# Designing a minibinder against a bacterial CopZ zinc binding domain-containing protein

The target was a CopZ zinc binding domain-containing protein from Bacteria.

Target sequence: MSQFKTCPACGKIWLLRENFLKDAELSLVGYNVNFKQLELGLFLFNHTCGTTLAIPAGQFFDMYRGTIPAERMTDTPYCERHCKFQEDLSRCPVPCECAFVREIIQIIRNYPRGQRDLAPQG

Starting binder sequence: GPLFFIIEVKATIEEIAEIAESVAAKLQKKLGKNLRLFPSPRQDFIKDGIYEFDIYDDDGEEIAHLIIINNN

Modelled complex:
């Protein structure tokens, strides 16, 4: 099994997805939608070393356990067009097939860092 | 103007992202400046097997345009 991610600019290695998600050096800054295959969209993370890392969105899909609507609402009058802008990380409130990916974005943005009892001062 | 790269591969999406990141990393080292990688906002990303990326410096100047054609 290979590492989850290696930064080609600075060489940092994240062995597990959890190591990546809890690392304060990374910031989720974008989501590029692939409307043909949602799993092939890209999440964009800035790293403090000065580069941007891209990870296929499908590597995070198991983090979502809810329902996924069958209908794609893209370009209907109900669509709020969040998926048209890579920097838009907002929830989608419309019952659209794409909306669950934006729930995953919230899970990633809010991922706990050292929230277990490892803090020495209590 | 920006540099222009076209790369043909047989690769997974993970490998395609890594190739794009590696191009940016090599340019970053060569130019001695931070570079950010963005998928192009053009419609071509939705074409099967074609991935476009823009590479910018920290001043917002486009340094390179990268097209990866995946024959998988």
């Amino acid at each position: 099994m290979s590492q989850f991610k290696t930064c080609p600019a600075c060489g940092k290695i994240w062995l597990l997805r959890e190591n990546f998600l809890k690392d304060a050096e990374l910031s989720l800054v974008g989501y590029n939608v692939n409307f043909k295959q949602l799993e092939l969209g890209l999440f964009l993370f800035n790293h403090t070393c000065g580069t941007t890392l891209a990870i296929p969105a499908g590597q995070f899909f198991d983090m979502y356990r809810g329902t996924i609507p069958a209908e794609r609402m893209t370009d209907t009058p109900y669509c709020e067009r969040h998926c048209k802008f890579q920097e838009d990380l907002s929830r989608c409130p419309v019952p659209c097939e794409c909306a669950f990916v934006r729930e995953i974005i919230q899970i990633i943005r809010n991922y706990p860092r050292g929230q277990r009892d490892l803090a020495p001062q209590g | 103007g920006p540099l222009f790269f076209i790369i043909e591969v047989k690769a997974t999406i993970e490998e395609i992202a890594e190739i794009a990141e590696s191009v940016a990393a090599k340019l970053q080292k060569k130019l001695g400046k931070n570079l950010r990688l963005f998928p192009s906002p053009r419609q071509d990303f939705i074409k099967d097997g074609i991935y476009e990326f823009d590479i910018y410096d920290d001043d917002g100047e486009e340094i390179a345009h990268l097209i990866i054609i995946n024959n998988n």

All structures here were computed, and every verdict on binding is a prediction rather than a measurement.

## Design 1: K30E, R36Y and E52A

Together, K30E, R36Y and E52A had a positive predicted effect relative to the starting binder. Binder positions 30 (helix 1) and 52 (strand 3) made no steady target contact before or after. On strand 2, R36 had rested against target N46, and Y36 kept that contact while also reaching target G50 and T51. A flat ring may cover this patch better than a flexible, charged chain, although no mutation was tested alone. This design became the template.

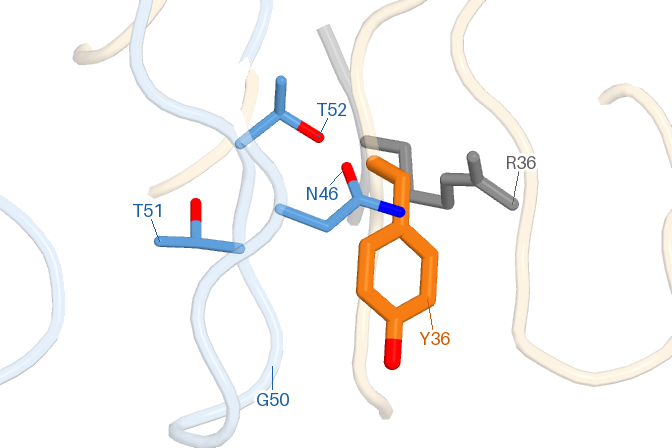
R36Y beside target N46, G50, T51 and T52, with the old side chain gray, the new one orange and target residues blue. Dashes in these pictures mark polar contacts in a single prediction; the text goes by what most predictions agree on, which may be fewer bonds.

## Design 2: E21D

Shortening a helix 1 side chain with E21D also had a positive predicted effect. Like the glutamate, D21 formed a salt bridge with target K5, lay against P8 and L53, and hydrogen-bonded to the A54 backbone. Elsewhere, binder Q28 gained a hydrogen bond to the target C49 backbone and binder F53 reached target L44, while binder E14 lost its packing against target P56. Aspartate carries the same charge on a shorter arm, which perhaps let the helix settle more comfortably. E21D joined the template.

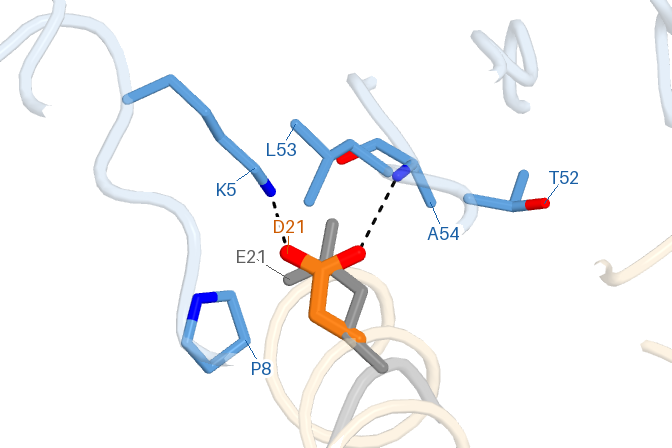
E21D with target K5, P8, T52, L53 and A54.

## Design 3: A17L, P39H and Q43Y

The predicted effect of A17L, P39H and Q43Y was strongly negative. In the template, A17 on helix 1 met target A54, P39 on strand 2 nestled among target G30, N32, L44 and Q86, and loop residue Q43 hydrogen-bonded to the target K84 backbone. The new design could not be placed reliably on the target. All three replacements were larger, so crowding was plausible, but no single one could be blamed. The template was retained.

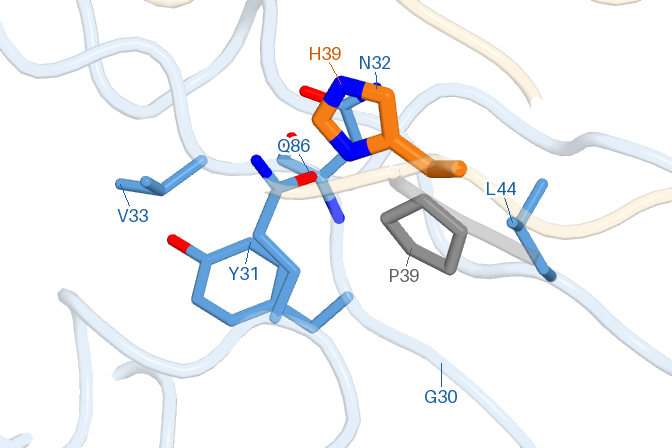
P39H overlaid on the template's pose, with target G30, Y31, N32, V33, L44 and Q86.

## Design 4: I46D

I46D, in a binder loop, was predicted to be neutral. I46 had leaned on target F35, whereas the charged D46 only grazed it. Binder F45 picked up contacts with target F35 and K84, possibly making up for the lost hydrophobic packing. The mutation was not kept.

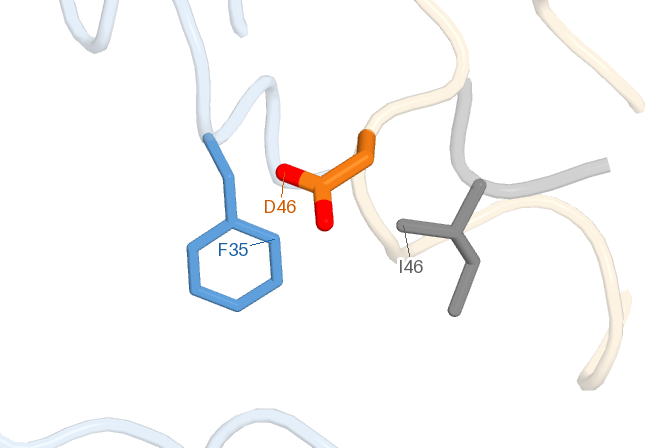
I46D near target F35, with the old binder overlaid on the new pose.

## Design 5: N34H

The loop mutation N34H made no appreciable difference to the prediction. H34 preserved the asparagine's contact with target G50 and added a hydrogen bond to the target C49 backbone. However, binder Q28 lost its bonds to the backbone of both residues, so one polar contact seemed to have been traded for others. N34 stayed.

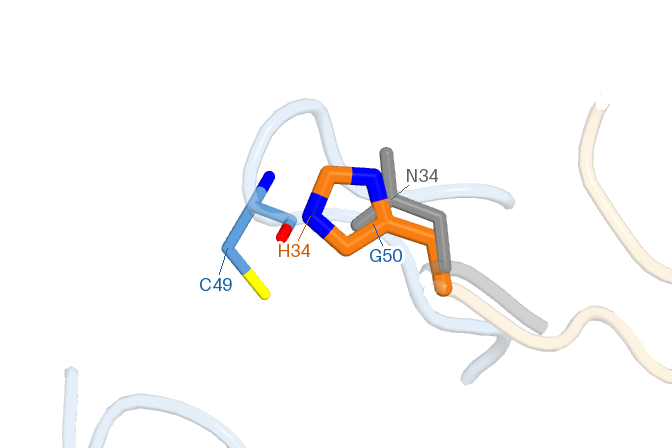
N34H next to target C49 and G50.

## Design 6: D21Y

D21Y had a large negative predicted effect. No dependable binding arrangement emerged once the helix 1 aspartate was gone. Tyrosine could not form the salt bridge with target K5, and its ring was probably too large for the site beside target P8, L53 and A54. The template kept D21.

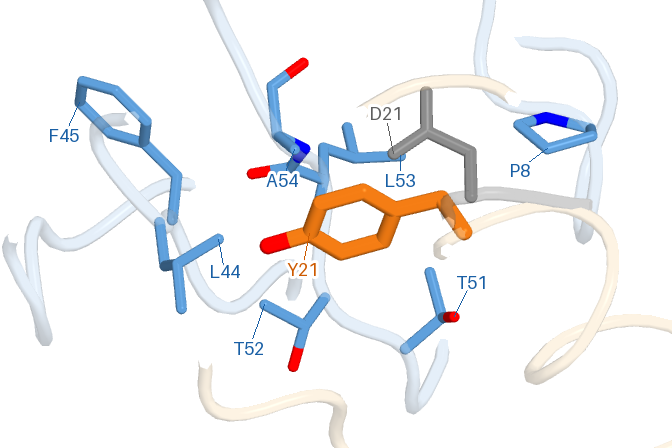
D21Y overlaid on the template's pose, with target P8, L44, F45, T51, T52, L53 and A54.

## Design 7: F53I

On strand 3, F53I left predicted binding essentially unchanged. F53 had packed against target L42 and L44, while I53 only brushed target N32 and L42. Binder Q28 also lost its bond to the target C49 backbone. The aromatic ring was apparently dispensable, at least with another hydrophobic residue in its place. The template did not change.

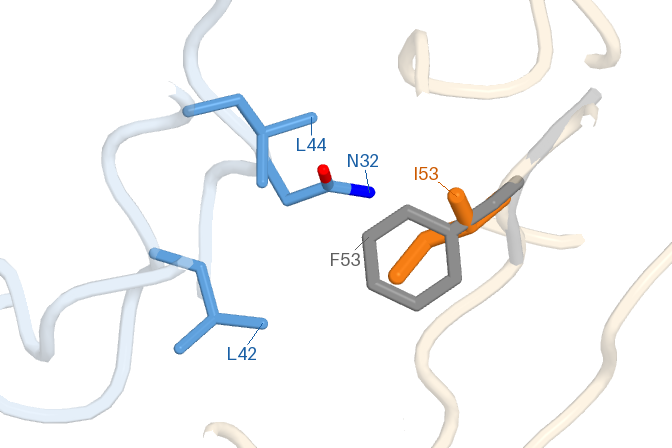
F53I facing target N32, L42 and L44.

## Design 8: L35R

For L35R, in the loop before strand 2, the predicted effect was negative. Both residues made the same backbone-to-backbone hydrogen bond with target G50. The losses were elsewhere: binder Q28 no longer bonded to the G50 backbone, and binder P39 came away from target N32. Replacing a hydrophobic side chain with a long, charged one may have disturbed the binder's local packing, though the contacts did not establish this. L35 was retained.

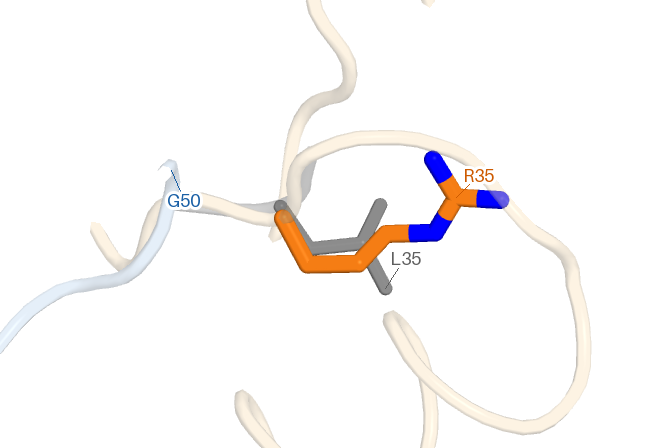
L35R beside target G50.

## Design 9: D21Q

The predicted effect of D21Q was sharply negative. With glutamine at this helix 1 position, the binder had no convincing placement on the target. Glutamine is about the size of the glutamate that had fitted here earlier and can still form hydrogen bonds, but it is uncharged. That comparison suggested that the salt bridge to target K5 was central to this site. D21 remained.

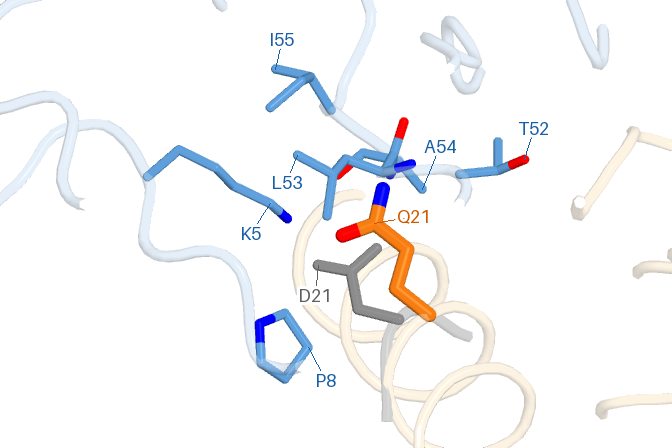
D21Q overlaid on the template's pose, with target K5, P8, T52, L53, A54 and I55.

## Design 10: A24D

A24D, on helix 1, came out neutral in the prediction. Alanine had scarcely reached target T51 and T52, whereas D24 hydrogen-bonded to T51 and to the T52 backbone. Binder Q28 shifted onto target T51 as well, giving up its bonds to the C49 and G50 backbone. The gains and losses may have cancelled, and the mutation was set aside.

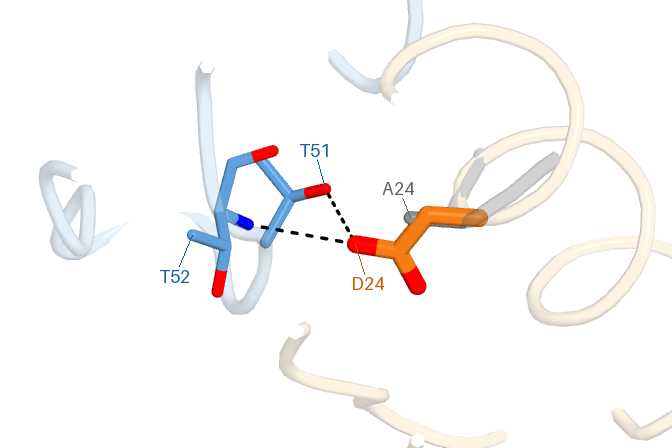
A24D alongside target T51 and T52.

## Design 11: A17W

A17W produced a strongly negative predicted effect. The helix 1 alanine had sat directly against target A54, and with tryptophan there the model found no trustworthy complex. Two alanines in contact imply a narrow gap, which an indole ring would struggle to enter. This also fitted the result of design 3, which contained A17L. The template kept A17.

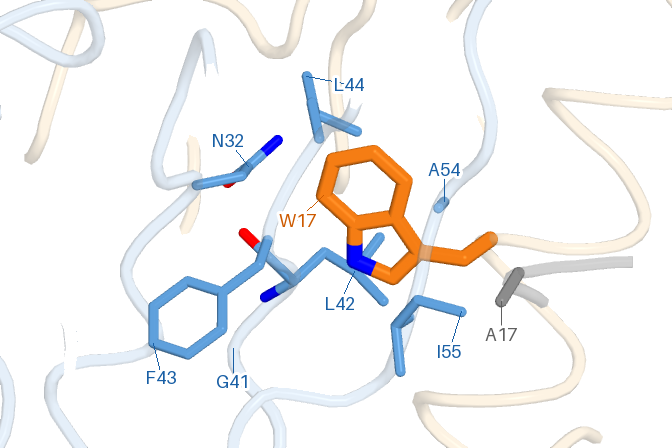
A17W overlaid on the template's pose, with target N32, G41, L42, F43, L44, A54 and I55.

## Design 12: A52G

The predicted effect of A52G on strand 3 was negligible. Binder A52 hydrogen-bonded to target N32 through its backbone, and glycine did the same. Removing the methyl group presumably cost little because the contact did not use it. A52 stayed in the template.

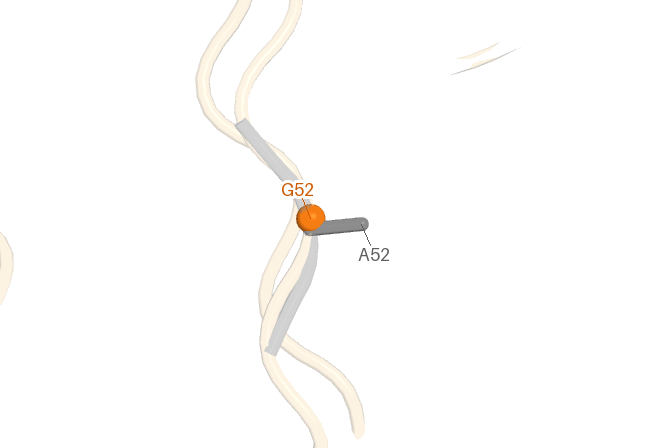
A52G, with no target residue near enough to be drawn.

## Design 13: Q43S

Predicted binding held steady with the loop mutation Q43S. Q43 had hydrogen-bonded to the target K84 backbone, while the shorter serine made no lasting target contact. That bond therefore seemed to contribute little, perhaps because water could replace it. The mutation was not carried forward.

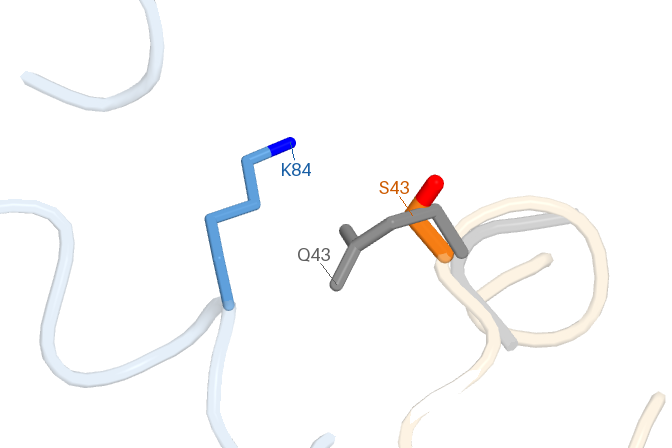
Q43S near target K84.

## Design 14: D44G

D44G, in the same loop, had a positive predicted effect. D44 had made no stable contact with the target, but G44 formed a backbone hydrogen bond to target K84. Its neighbours also engaged: binder Q43 packed against and hydrogen-bonded to target N32, and binder F45 met target K84. Binder Q28 lost its bond to the target C49 backbone. Glycine permits backbone angles that other residues disfavor, and this freedom may have let the loop lie closer to the target. This design became the template.

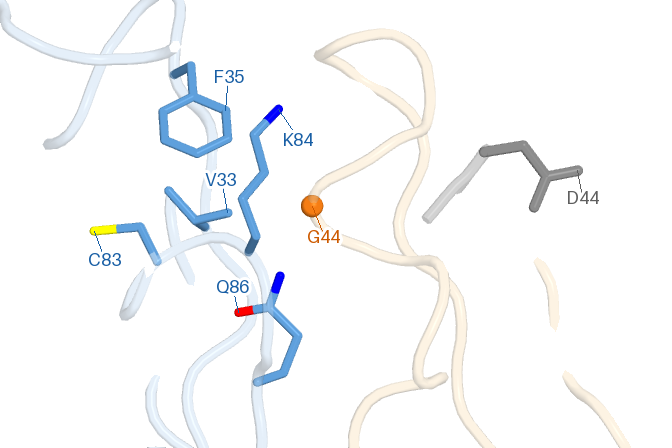
D44G with target V33, F35, C83, K84 and Q86, the old binder overlaid on the new pose.

## Design 15: A24Y

With A24Y on helix 1, the predicted effect was markedly negative. A24 had only skimmed target T51, and Y24 packed against target T52. Binder Q28 gained contacts with target C49 and G50, and binder L37 with target V29. However, binder Y36, L37 and F38 lost their packing against target T51, T52 and E87, respectively. Since aspartate had been tolerated here, the likely problem was bulk, with the ring displacing strand 2. A24 was retained.

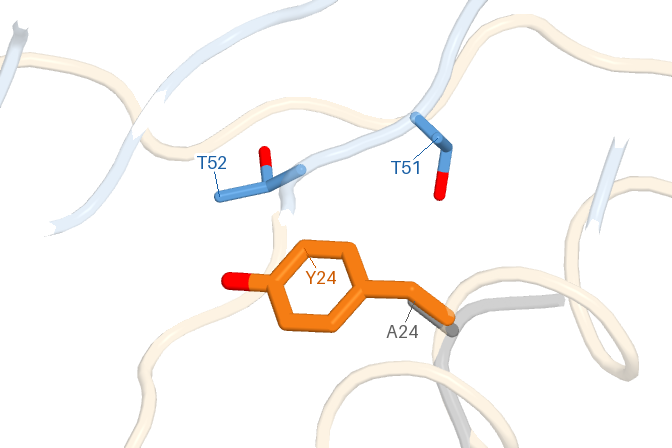
A24Y beside target T51 and T52.

## Design 16: E14M, D21F and Y51Q

Combining E14M, D21F and Y51Q gave a large negative predicted effect, and the binder's position became uncertain. On helix 1, E14 had only lightly touched target P56 and Q59, while D21 had held the salt bridge to target K5. On strand 3, Y51 had hydrogen-bonded to target N34 and the L40 backbone and packed against L42. Designs 6 and 9 suggested that losing D21 could have been enough, but the individual effects were not separable. None of these mutations was kept.

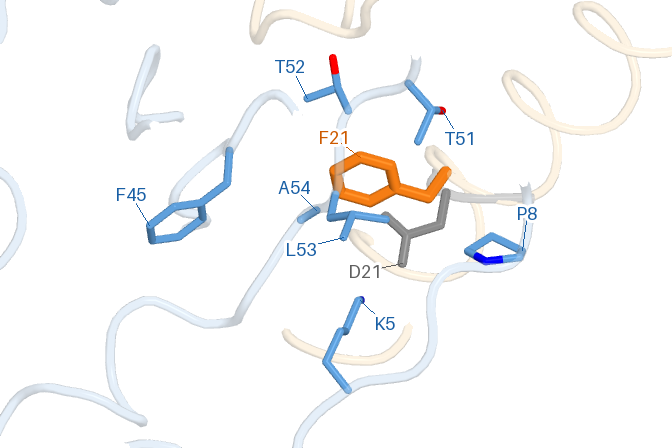
D21F overlaid on the template's pose, with target K5, P8, F45, T51, T52, L53 and A54.

## Design 17: N34Y

N34Y had no clear predicted effect. Tyrosine rested on target G50 just as asparagine had. With histidine also tolerated, this loop position appeared to have room for a ring but little to gain from one. The template was unchanged.

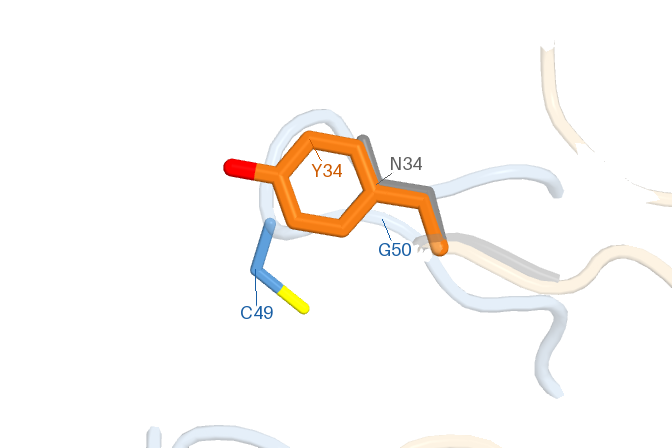
N34Y next to target C49 and G50.

## Design 18: Q28F

Q28F, on helix 1, was negative in its predicted effect. Q28 had hydrogen-bonded to the target G50 backbone, which a phenylalanine side chain cannot do, and F28 found no consistent contact. That bond had disappeared harmlessly in designs 5 and 10, but other hydrogen bonds had formed nearby. Here, the lack of a polar replacement may have been the difference. Q28 stayed.

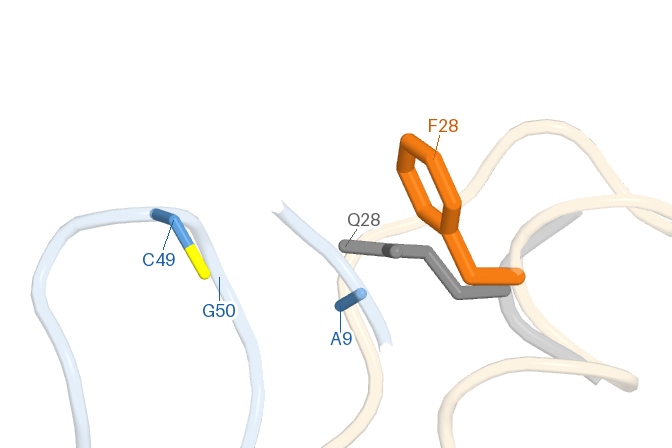
Q28F near target A9, C49 and G50.

## The final design

Design 14 was the best overall. It carried K30E, R36Y, E52A, E21D and D44G, had a confidently modelled interface, and was predicted to bind far better than the starting binder.

Final binder sequence: GPLFFIIEVKATIEEIAEIADSVAAKLQKELGKNLYLFPSPRQGFIKDGIYAFDIYDDDGEEIAHLIIINNN

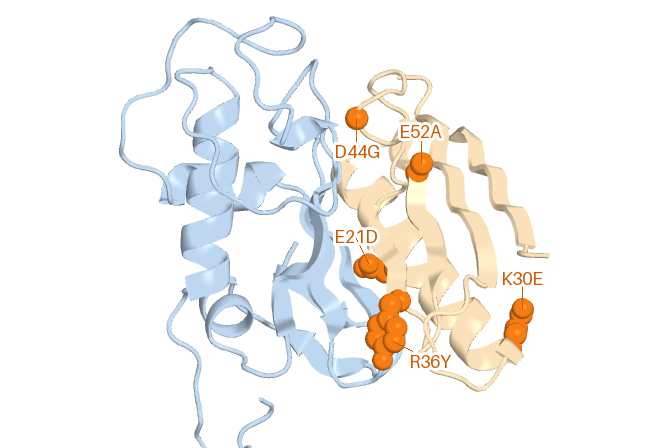
The final complex, with the target pale blue, the binder pale orange and side chains that differ from the start as orange spheres.

## What this target wants from a binder

On the binder's helix 1, the predictions favored an acidic residue at position 21 to pair with target K5, with aspartate preferred to glutamate. They also favored alanine at 17 against target A54, a modest side chain at 24 near target T51, and glutamine at 28 near the target G50 backbone. Binder I13 (against target L40, L42 and P56) and A25 (against target P8 and A9) added packing but were never varied.

Beyond the helix, the favored design kept leucine at 35, laid Y36 over target N46, G50 and T51, and set P39 against target G30, Y31, N32, L44 and Q86. Binder Y51 and D48 contacted the target loop around N34. Of these, Y36, P39 and Y51 were never tested singly, and D48 was never mutated. Glycine was favored at 44, where the backbone bonded to target K84. Binder positions 34, 43, 46, 52 and 53 tolerated the single substitutions tried.

The predictions argued most strongly against removing the charge at binder position 21 or placing a large ring at 17 or 24, and also against arginine at 35 and phenylalanine at 28. They rewarded close fit more consistently than added bulk or extra hydrogen bonds.